# Substitutions in a minibinder against a Caenispirillum salinarum protein

The target was the Tat pathway signal sequence domain protein from Caenispirillum salinarum.

Target sequence: MRCKHLLAPVALCGALGVCLPAQAEEPARPVTVELNKLETAGGDCRVTWVLNNASSHDYDRLKLDIVAFDANGVVAKRLGAEMGPLPAEATRVKLFDLAGLTCQGISRLLLNGVLTCETGADAGADACATVPGTASRAAVPFIQ

Starting binder sequence: EEIYTLNFGGVELKLSKKILREIRAIAGIYIDKDGNKEIEPEPLYNALKEEFPGIDKEKLKEDIKNDPKLKQKFIKLLTQ

In silico complex, binder last:
């Protein structure tokens, strides 16, 4: 009966200062490709792409199969755009022109697939096992 | 037709408007963290090698790295 005078208030001071951060899992699609801006460049449409690599792997090559649809929803252009090099944990901005298309003449862009994916020696095949995620900040959708 | 001539990648490049459009479509232009336009050697080599089969990839890398005036002149042609 002599133990009822033990002070219990100190348990709050020591234990509550340690919040373990949740360990974030790598996203299901560690590389994302954002259609950021369209701007007229003579008779062509200049496209600003924002590329984010949330993984720990360098991509030496990441050549994407991009398809543009015209205002009637018909395939108007297909091109291979080299998005690499894309270093680990980096964000990069690249500009590519859609030759012979006006920006107003485009209804949507499609990521049709990956033509070439090459990683650093430490990444192995897993880094190329997933297709990049897509997003758009422009008036034109960028779909898969 | 206006043709621009540069010694780049160990060859004399004769750059027509058509070839410049093709480079912009395939290799693209990198914008670095400071907002500067940059040329990446491997994408550029891959875009040029079909039209200019004598181009040397290692010399192209050297020219981009070691000749900033040549690089800036080329970027200016691509972005005009």
């Amino acid at each position: 009966m002599r133990c009822k005078h033990l002070l219990a208030p100190v348990a709050l001071c020591g234990a509550l200062g340690v919040c373990l951060p949740a360990q974030a899992e790598e996203p299901a699609r560690p590389v994302t490709v954002e259609l950021n801006k369209l701007e007229t460049a003579g008779g062509d449409c200049r496209v600003t792409w924002v590329l984010n690599n949330a993984s720990s792997h360098d991509y030496d090559r990441l050549k994407l199969d991009i398809v543009a649809f015209d205002a009637n929803g018909v395939v108007a252009k297909r091109l291979g755009a080299e998005m690499g090099p894309l270093p680990a944990e980096a964000t990069r901005v690249k500009l590519f022109d859609l030759a012979g298309l006006t920006c107003q003449g485009i209804s949507r862009l499609l990521l049709n697939g990956v033509l070439t994916c090459e990683t650093g020696a430490d990444a192995g095949a897993d880094a190329c096992a997933t297709v990049p995620g897509t997003a758009s900040r422009a008036a034109v959708p960028f779909i898969q | 037709e206006e043709i621009y001539t540069l010694n780049f990648g160990g060859v004399e490049l004769k750059l027509s408007k058509k070839i410049l459009r093709e480079i912009r479509a395939i290799a693209g232009i990198y914008i670095d963290k400071d907002g500067n336009k940059e040329i990446e050697p491997e994408p550029l080599y891959n875009a040029l090698k079909e039209e200019f089969p004598g181009i040397d990839k290692e010399k192209l890398k050297e020219d981009i790295k070691n000749d900033p005036k040549l690089k800036q002149k080329f970027i200016k042609l691509l972005t005009q």

None of these binders was made or assayed, and all structures and outcomes are predictions.

## The first helix and the charged flanks

The first mutant combined p.Arg21Ile, p.Arg24Ala, p.Glu40Lys and p.Leu78Ile, and it ranked far worse than the starting design, which remained the parent. In the binder's first helix, Arg21 had formed a salt bridge with target Asp44, and Arg24 with target Asp97. Binder loop residue Glu40 had paired with target Arg92 and Lys94, while binder Leu78 only grazed target Arg46. The mutant could not be placed reliably on the target. Removing or reversing complementary charges was a plausible cause, although no single substitution could be blamed.

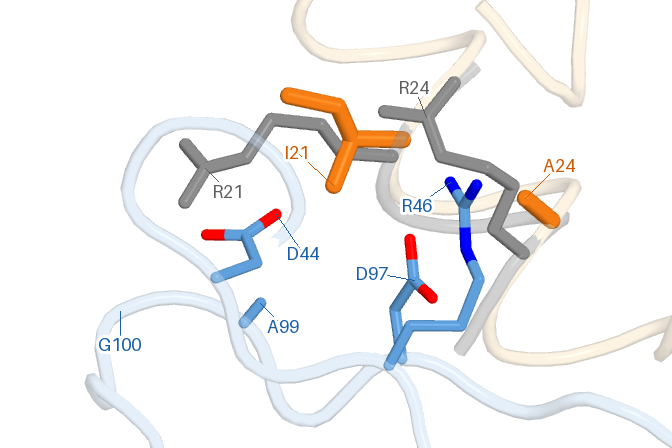
Binder p.Arg24Ala and p.Arg21Ile are overlaid on the parent's pose near target Asp44, Arg46, Asp97 and Ala99, with old side chains gray, new ones orange and target residues blue. These views use one predicted model apiece and draw its polar contacts as dashes; some don't hold up in repeat predictions, and the text doesn't count them.

With p.Lys37Tyr, in the binder's fourth strand, predicted binding was greatly reduced. The lysine had made no stable contact with the target, yet the tyrosine mutant lacked a well-defined binding position. The contacts did not explain this loss.

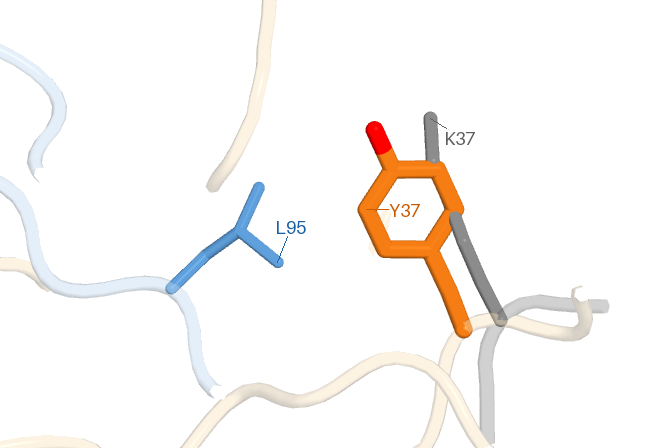
Binder p.Lys37Tyr is shown with target Leu95.

The neighbouring substitution p.Glu38Tyr also ranked far below the parent. The glutamate had no lasting target contact, and the tyrosine only brushed target Arg92. Binder Ala27 and Tyr30 gained hydrogen bonds to target Lys94, and Tyr30 also bonded to the backbone of target Gly84, but binder Glu40 lost its salt bridge with target Arg92. That loss may have contributed, and the added hydrogen bonds evidently did not ensure a better design.

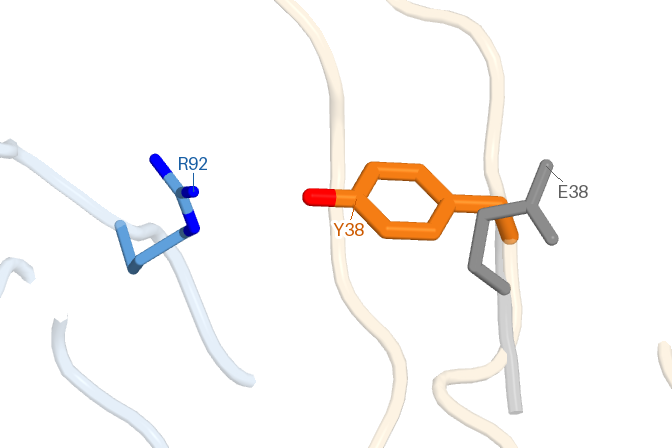
Binder p.Glu38Tyr is shown beside target Arg92.

In the first helix, p.Ala25Ile was expected to hurt binding severely. The alanine had lain in light contact with target Leu79, Gly80, Phe96 and Asp97, and no dependable arrangement of the complex emerged with isoleucine. A larger, β-branched side chain may not have fitted where the helix approached the target so closely.

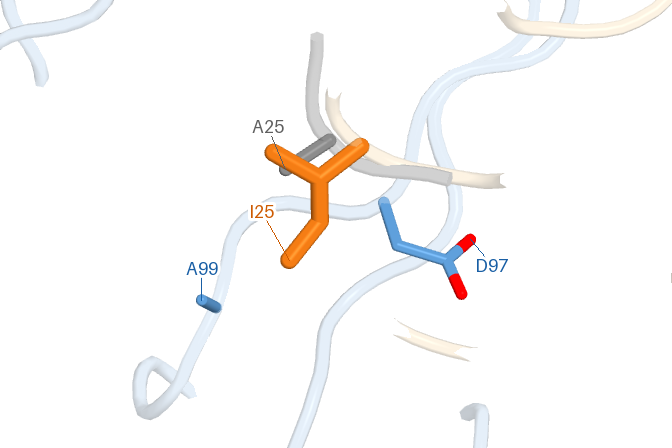
Binder p.Ala25Ile is shown with target Asp97 and Ala99.

## The pairing strand and its supporting fold

Predicted binding was improved by p.Gly28Val, in the loop leading into the binder's third strand. Glycine had lightly touched target Leu95 and Phe96, and valine made only marginal contact with Leu95. The larger changes were next door: binder Ala27 settled against target Lys94 and Phe96, and binder Ile29 against target Leu95, although binder Arg24 lost its salt bridge with target Asp97. Valine may have restricted the loop in a way that favored this packing. This mutant became the parent.

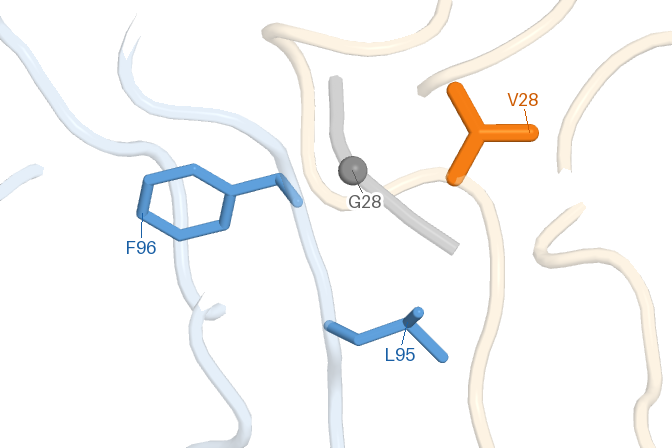
Binder p.Gly28Val is shown with target Leu95 and Phe96.

On the Val28 parent, p.Ile29Tyr ranked far worse. The isoleucine had rested against target Leu95 and shared a backbone hydrogen bond with it, as residues in paired β-strands do. With tyrosine, the binder's placement became uncertain, perhaps because the ring was poorly accommodated among this parent's neighbouring residues.

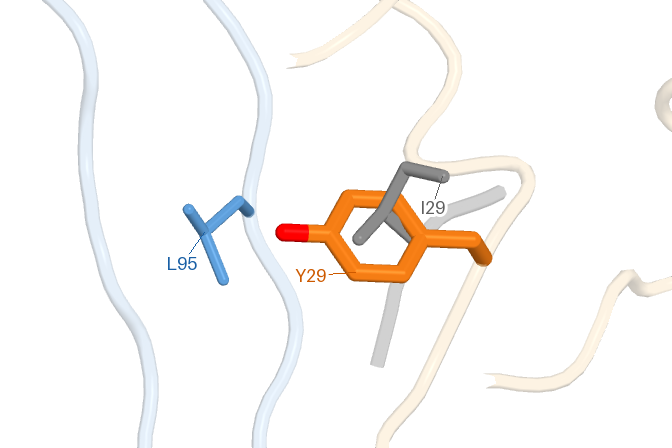
Binder p.Ile29Tyr is shown beside target Leu95.

At the same position, p.Ile29Phe sharply reduced predicted binding as well. The pairing with target Leu95 again gave way to an unreliable model of the complex. Because phenylalanine lacks tyrosine's hydroxyl, that group alone was unlikely to explain the previous result. Neither aromatic residue suited this parent.

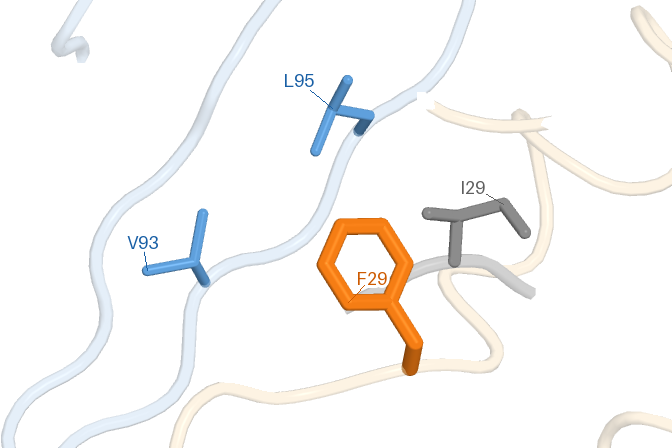
Binder p.Ile29Phe is shown with target Val93 and Leu95.

The p.Leu70Ala mutant, altered in the binder's fourth helix, ranked far below the parent. The leucine had made no persistent target contact, but shortening it left the binding mode unresolved. Any effect was presumably indirect, as the contacts offered no explanation.

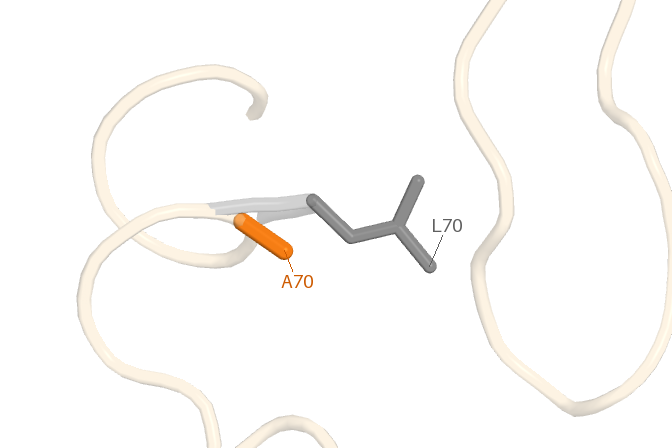
Binder p.Leu70Ala is shown, with no target residue near enough to draw.

When p.Lys37Tyr was repeated on the Val28 parent, predicted binding was again much reduced. As before, a lysine with no regular partner on the target was replaced, and the binder could no longer be positioned with confidence. Val28 had not made this substitution tolerable, and the parent was kept.

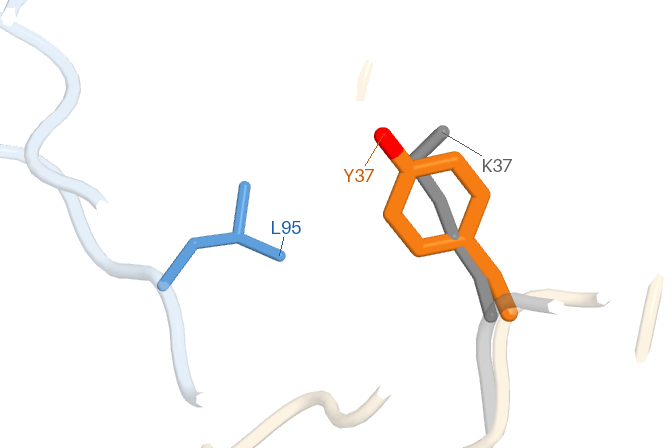
Binder p.Lys37Tyr is overlaid on the parent's pose, with target Leu95 drawn.

The next mutant combined p.Val28Gly, p.Ile29Phe, p.Tyr30Asn and p.Leu70Ala, and it ranked better than the parent. Binder Phe29 kept the backbone hydrogen bond and side-chain contact with target Leu95 and also lay against target Arg46, whose flat guanidinium group can suit an aromatic ring. Binder Tyr30 had leaned on target Arg92 and Lys94, whereas Asn30 hydrogen-bonded to the backbone of target Val93. Binder Ala27 exchanged its packing against target Lys94 and Phe96 for a backbone hydrogen bond to Lys94, and binder Glu40 lost its salt bridge to that lysine. The restored Gly28 skimmed the target, and Ala70 had no consistent contact.

Both p.Ile29Phe and p.Leu70Ala had ranked far worse alone, so their effects depended on context. The flexible glycine or the smaller asparagine may have let the phenyl ring settle, but no mutant isolated either contribution. All four substitutions were carried forward.

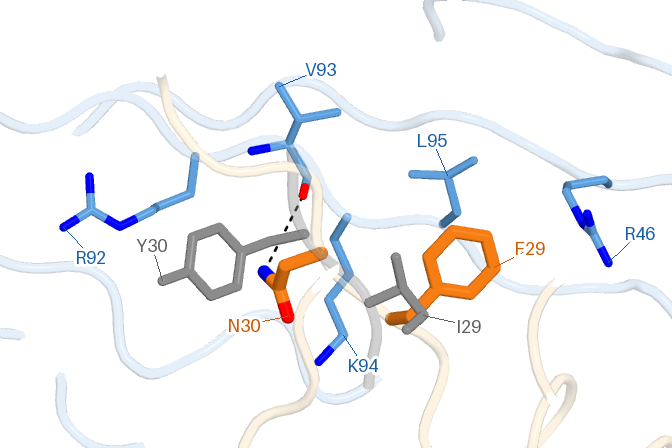
Binder p.Ile29Phe and p.Tyr30Asn are shown with target Arg46, Arg92, Val93, Lys94 and Leu95.

Together, p.Leu6Phe, p.Ala27Val, p.Gly28Val and p.Phe29Ile greatly reduced predicted binding relative to the new parent. They removed the ring that had met target Arg46, enlarged the small binder residues near target Lys94, and added bulk at binder position 6, which had not engaged the target. No reliable complex was obtained. Crowding was possible, but Val28 and Ile29 had coexisted in the previous parent, and the loss could not be assigned to one change.

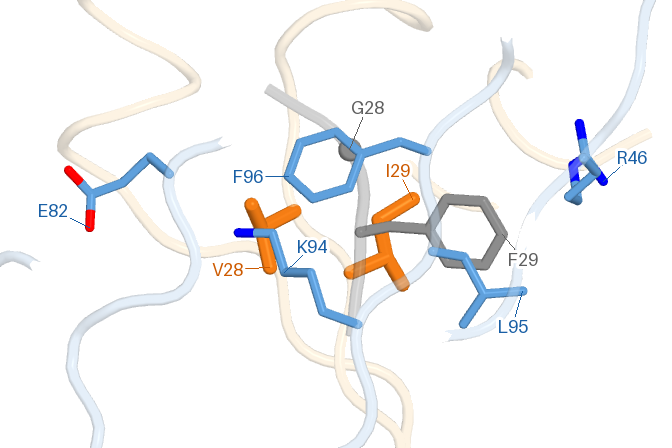
Binder p.Phe29Ile and p.Gly28Val are overlaid on the parent's pose near target Arg46, Lys94, Leu95 and Phe96.

In the binder's first strand, p.Leu6Val was expected to help binding, and the mutant became the parent. Neither leucine nor valine made sustained contact with the target. The smaller side chain might have adjusted the binder's own packing, but the interface contacts did not account for the gain.

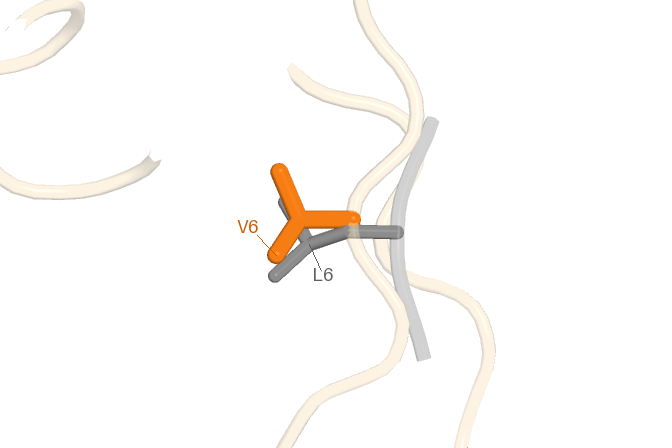
Binder p.Leu6Val is shown, with no target residue within drawing range.

## The rim and centre of the interface

The loop substitution p.Glu40Ser ranked worse than the Val6 parent. In that parent, the glutamate lay against target Pro85 and no longer formed its original salt bridges. Serine made only a glancing contact with target Lys94, and binder Asn30 lost its hydrogen bond to the backbone of target Val93. The longer side chain may therefore have helped to seat the pairing strand.

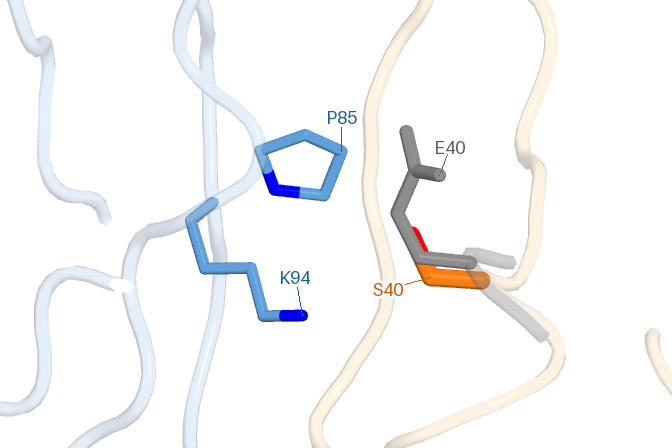
Binder p.Glu40Ser is shown with target Pro85 and Lys94.

A mutant carrying p.Arg21His, p.Ile26Leu, p.Phe29Glu and p.Glu42Tyr showed a large reduction in predicted binding. Binder Arg21 had paired with target Asp44, and binder Phe29 had rested against target Arg46 and Leu95. Binder Ile26 had only grazed target Phe96, and binder Glu42 had no stable contact. The mutant's position on the target was uncertain. Histidine is shorter than arginine and mostly neutral, and glutamate cannot supply a ring's nonpolar surface, so either change might have contributed.

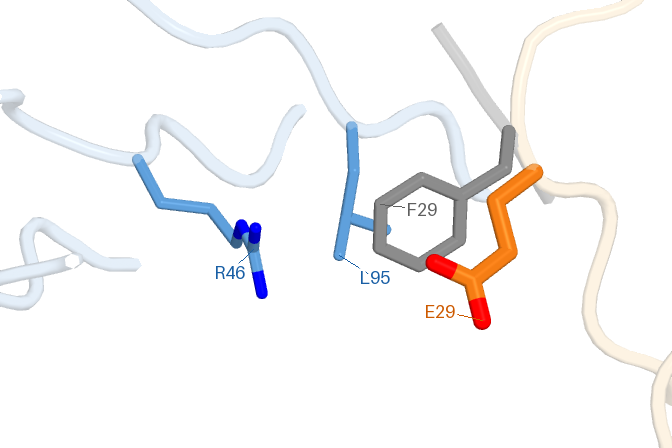
Binder p.Phe29Glu is shown with target Arg46 and Leu95.

Combining p.Asn30Tyr, p.Glu42Asp, p.Pro43Glu and p.Asn46Asp gave a mutant that ranked far worse. It lacked the amide that had bonded to the backbone of target Val93, and no convincing binding mode remained. In the binder's second helix, Glu42 and Asn46 had no lasting target contacts, while Pro43 lightly touched target Glu82, Gly84 and Lys94. New negative charge near target Glu82 may have been repulsive, though this was not tested separately.

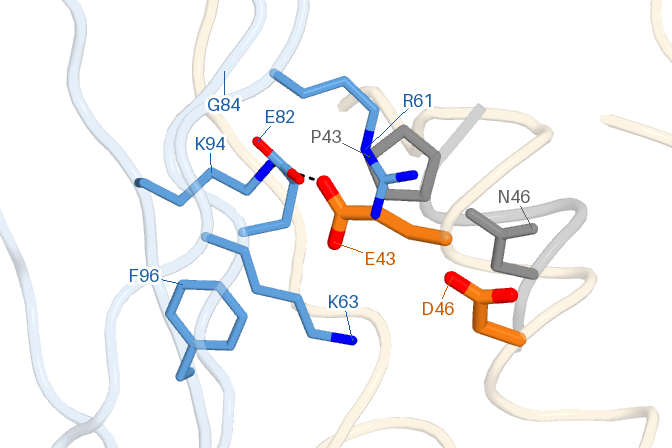
Binder p.Pro43Glu and p.Asn46Asp are shown with target Arg61, Lys63, Glu82, Gly84, Lys94 and Phe96.

On its own, p.Arg24Leu was expected to hurt binding badly. The parent's arginine had engaged target Asp97 through a salt bridge, close packing and a backbone hydrogen bond, despite lying near the like charge of target Arg46. Leucine removed the positive charge, and the complex became poorly defined. The attraction to the aspartate probably mattered more than any relief from repulsion.

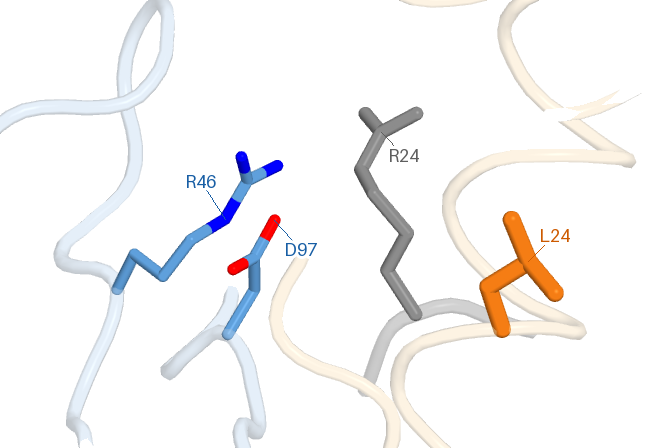
Binder p.Arg24Leu is overlaid on the parent's pose with target Arg46 and Asp97.

## The interface as a whole

The best design was the Val6 parent, which ranked far better than the starting design and had a confidently predicted interface. It carried p.Leu6Val, p.Ile29Phe, p.Tyr30Asn and p.Leu70Ala, with position 28 returned to glycine.

Final binder sequence: EEIYTVNFGGVELKLSKKILREIRAIAGFNIDKDGNKEIEPEPLYNALKEEFPGIDKEKLKEDIKNDPKAKQKFIKLLTQ

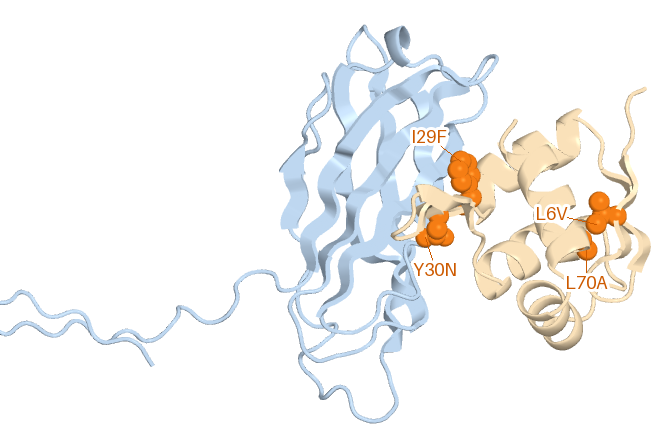
The final complex is shown with the target pale blue, the binder pale orange and the side chains that differ from the start as orange spheres.

The predictions favored a binder that paired its third strand with the target's strand, through backbone hydrogen bonds from binder Phe29 to target Leu95 and from binder Ile31 to target Val93. Nonpolar side chains covered this pairing, with Ile31 against target Val93 and Leu95, and Phe29 reaching target Arg46. The ring was favored only in a combination that included Gly28 and Asn30, whose short polar side chain bonded to the target backbone.

Around this centre, the predictions favored arginines at binder positions 21 and 24, facing target Asp44 and Asp97, a small residue at binder position 25, and glutamate over serine at binder position 40, beside target Pro85. Binder Ala27 added a backbone hydrogen bond to target Lys94. They disfavored leucine at binder position 24, isoleucine at 25 and tyrosine at 37 or 38, as well as combinations that placed acidic residues at 29 or 43. Binder positions 6 and 70 affected the ranking without steady target contacts, so substitutions were best judged in the context of the whole binder.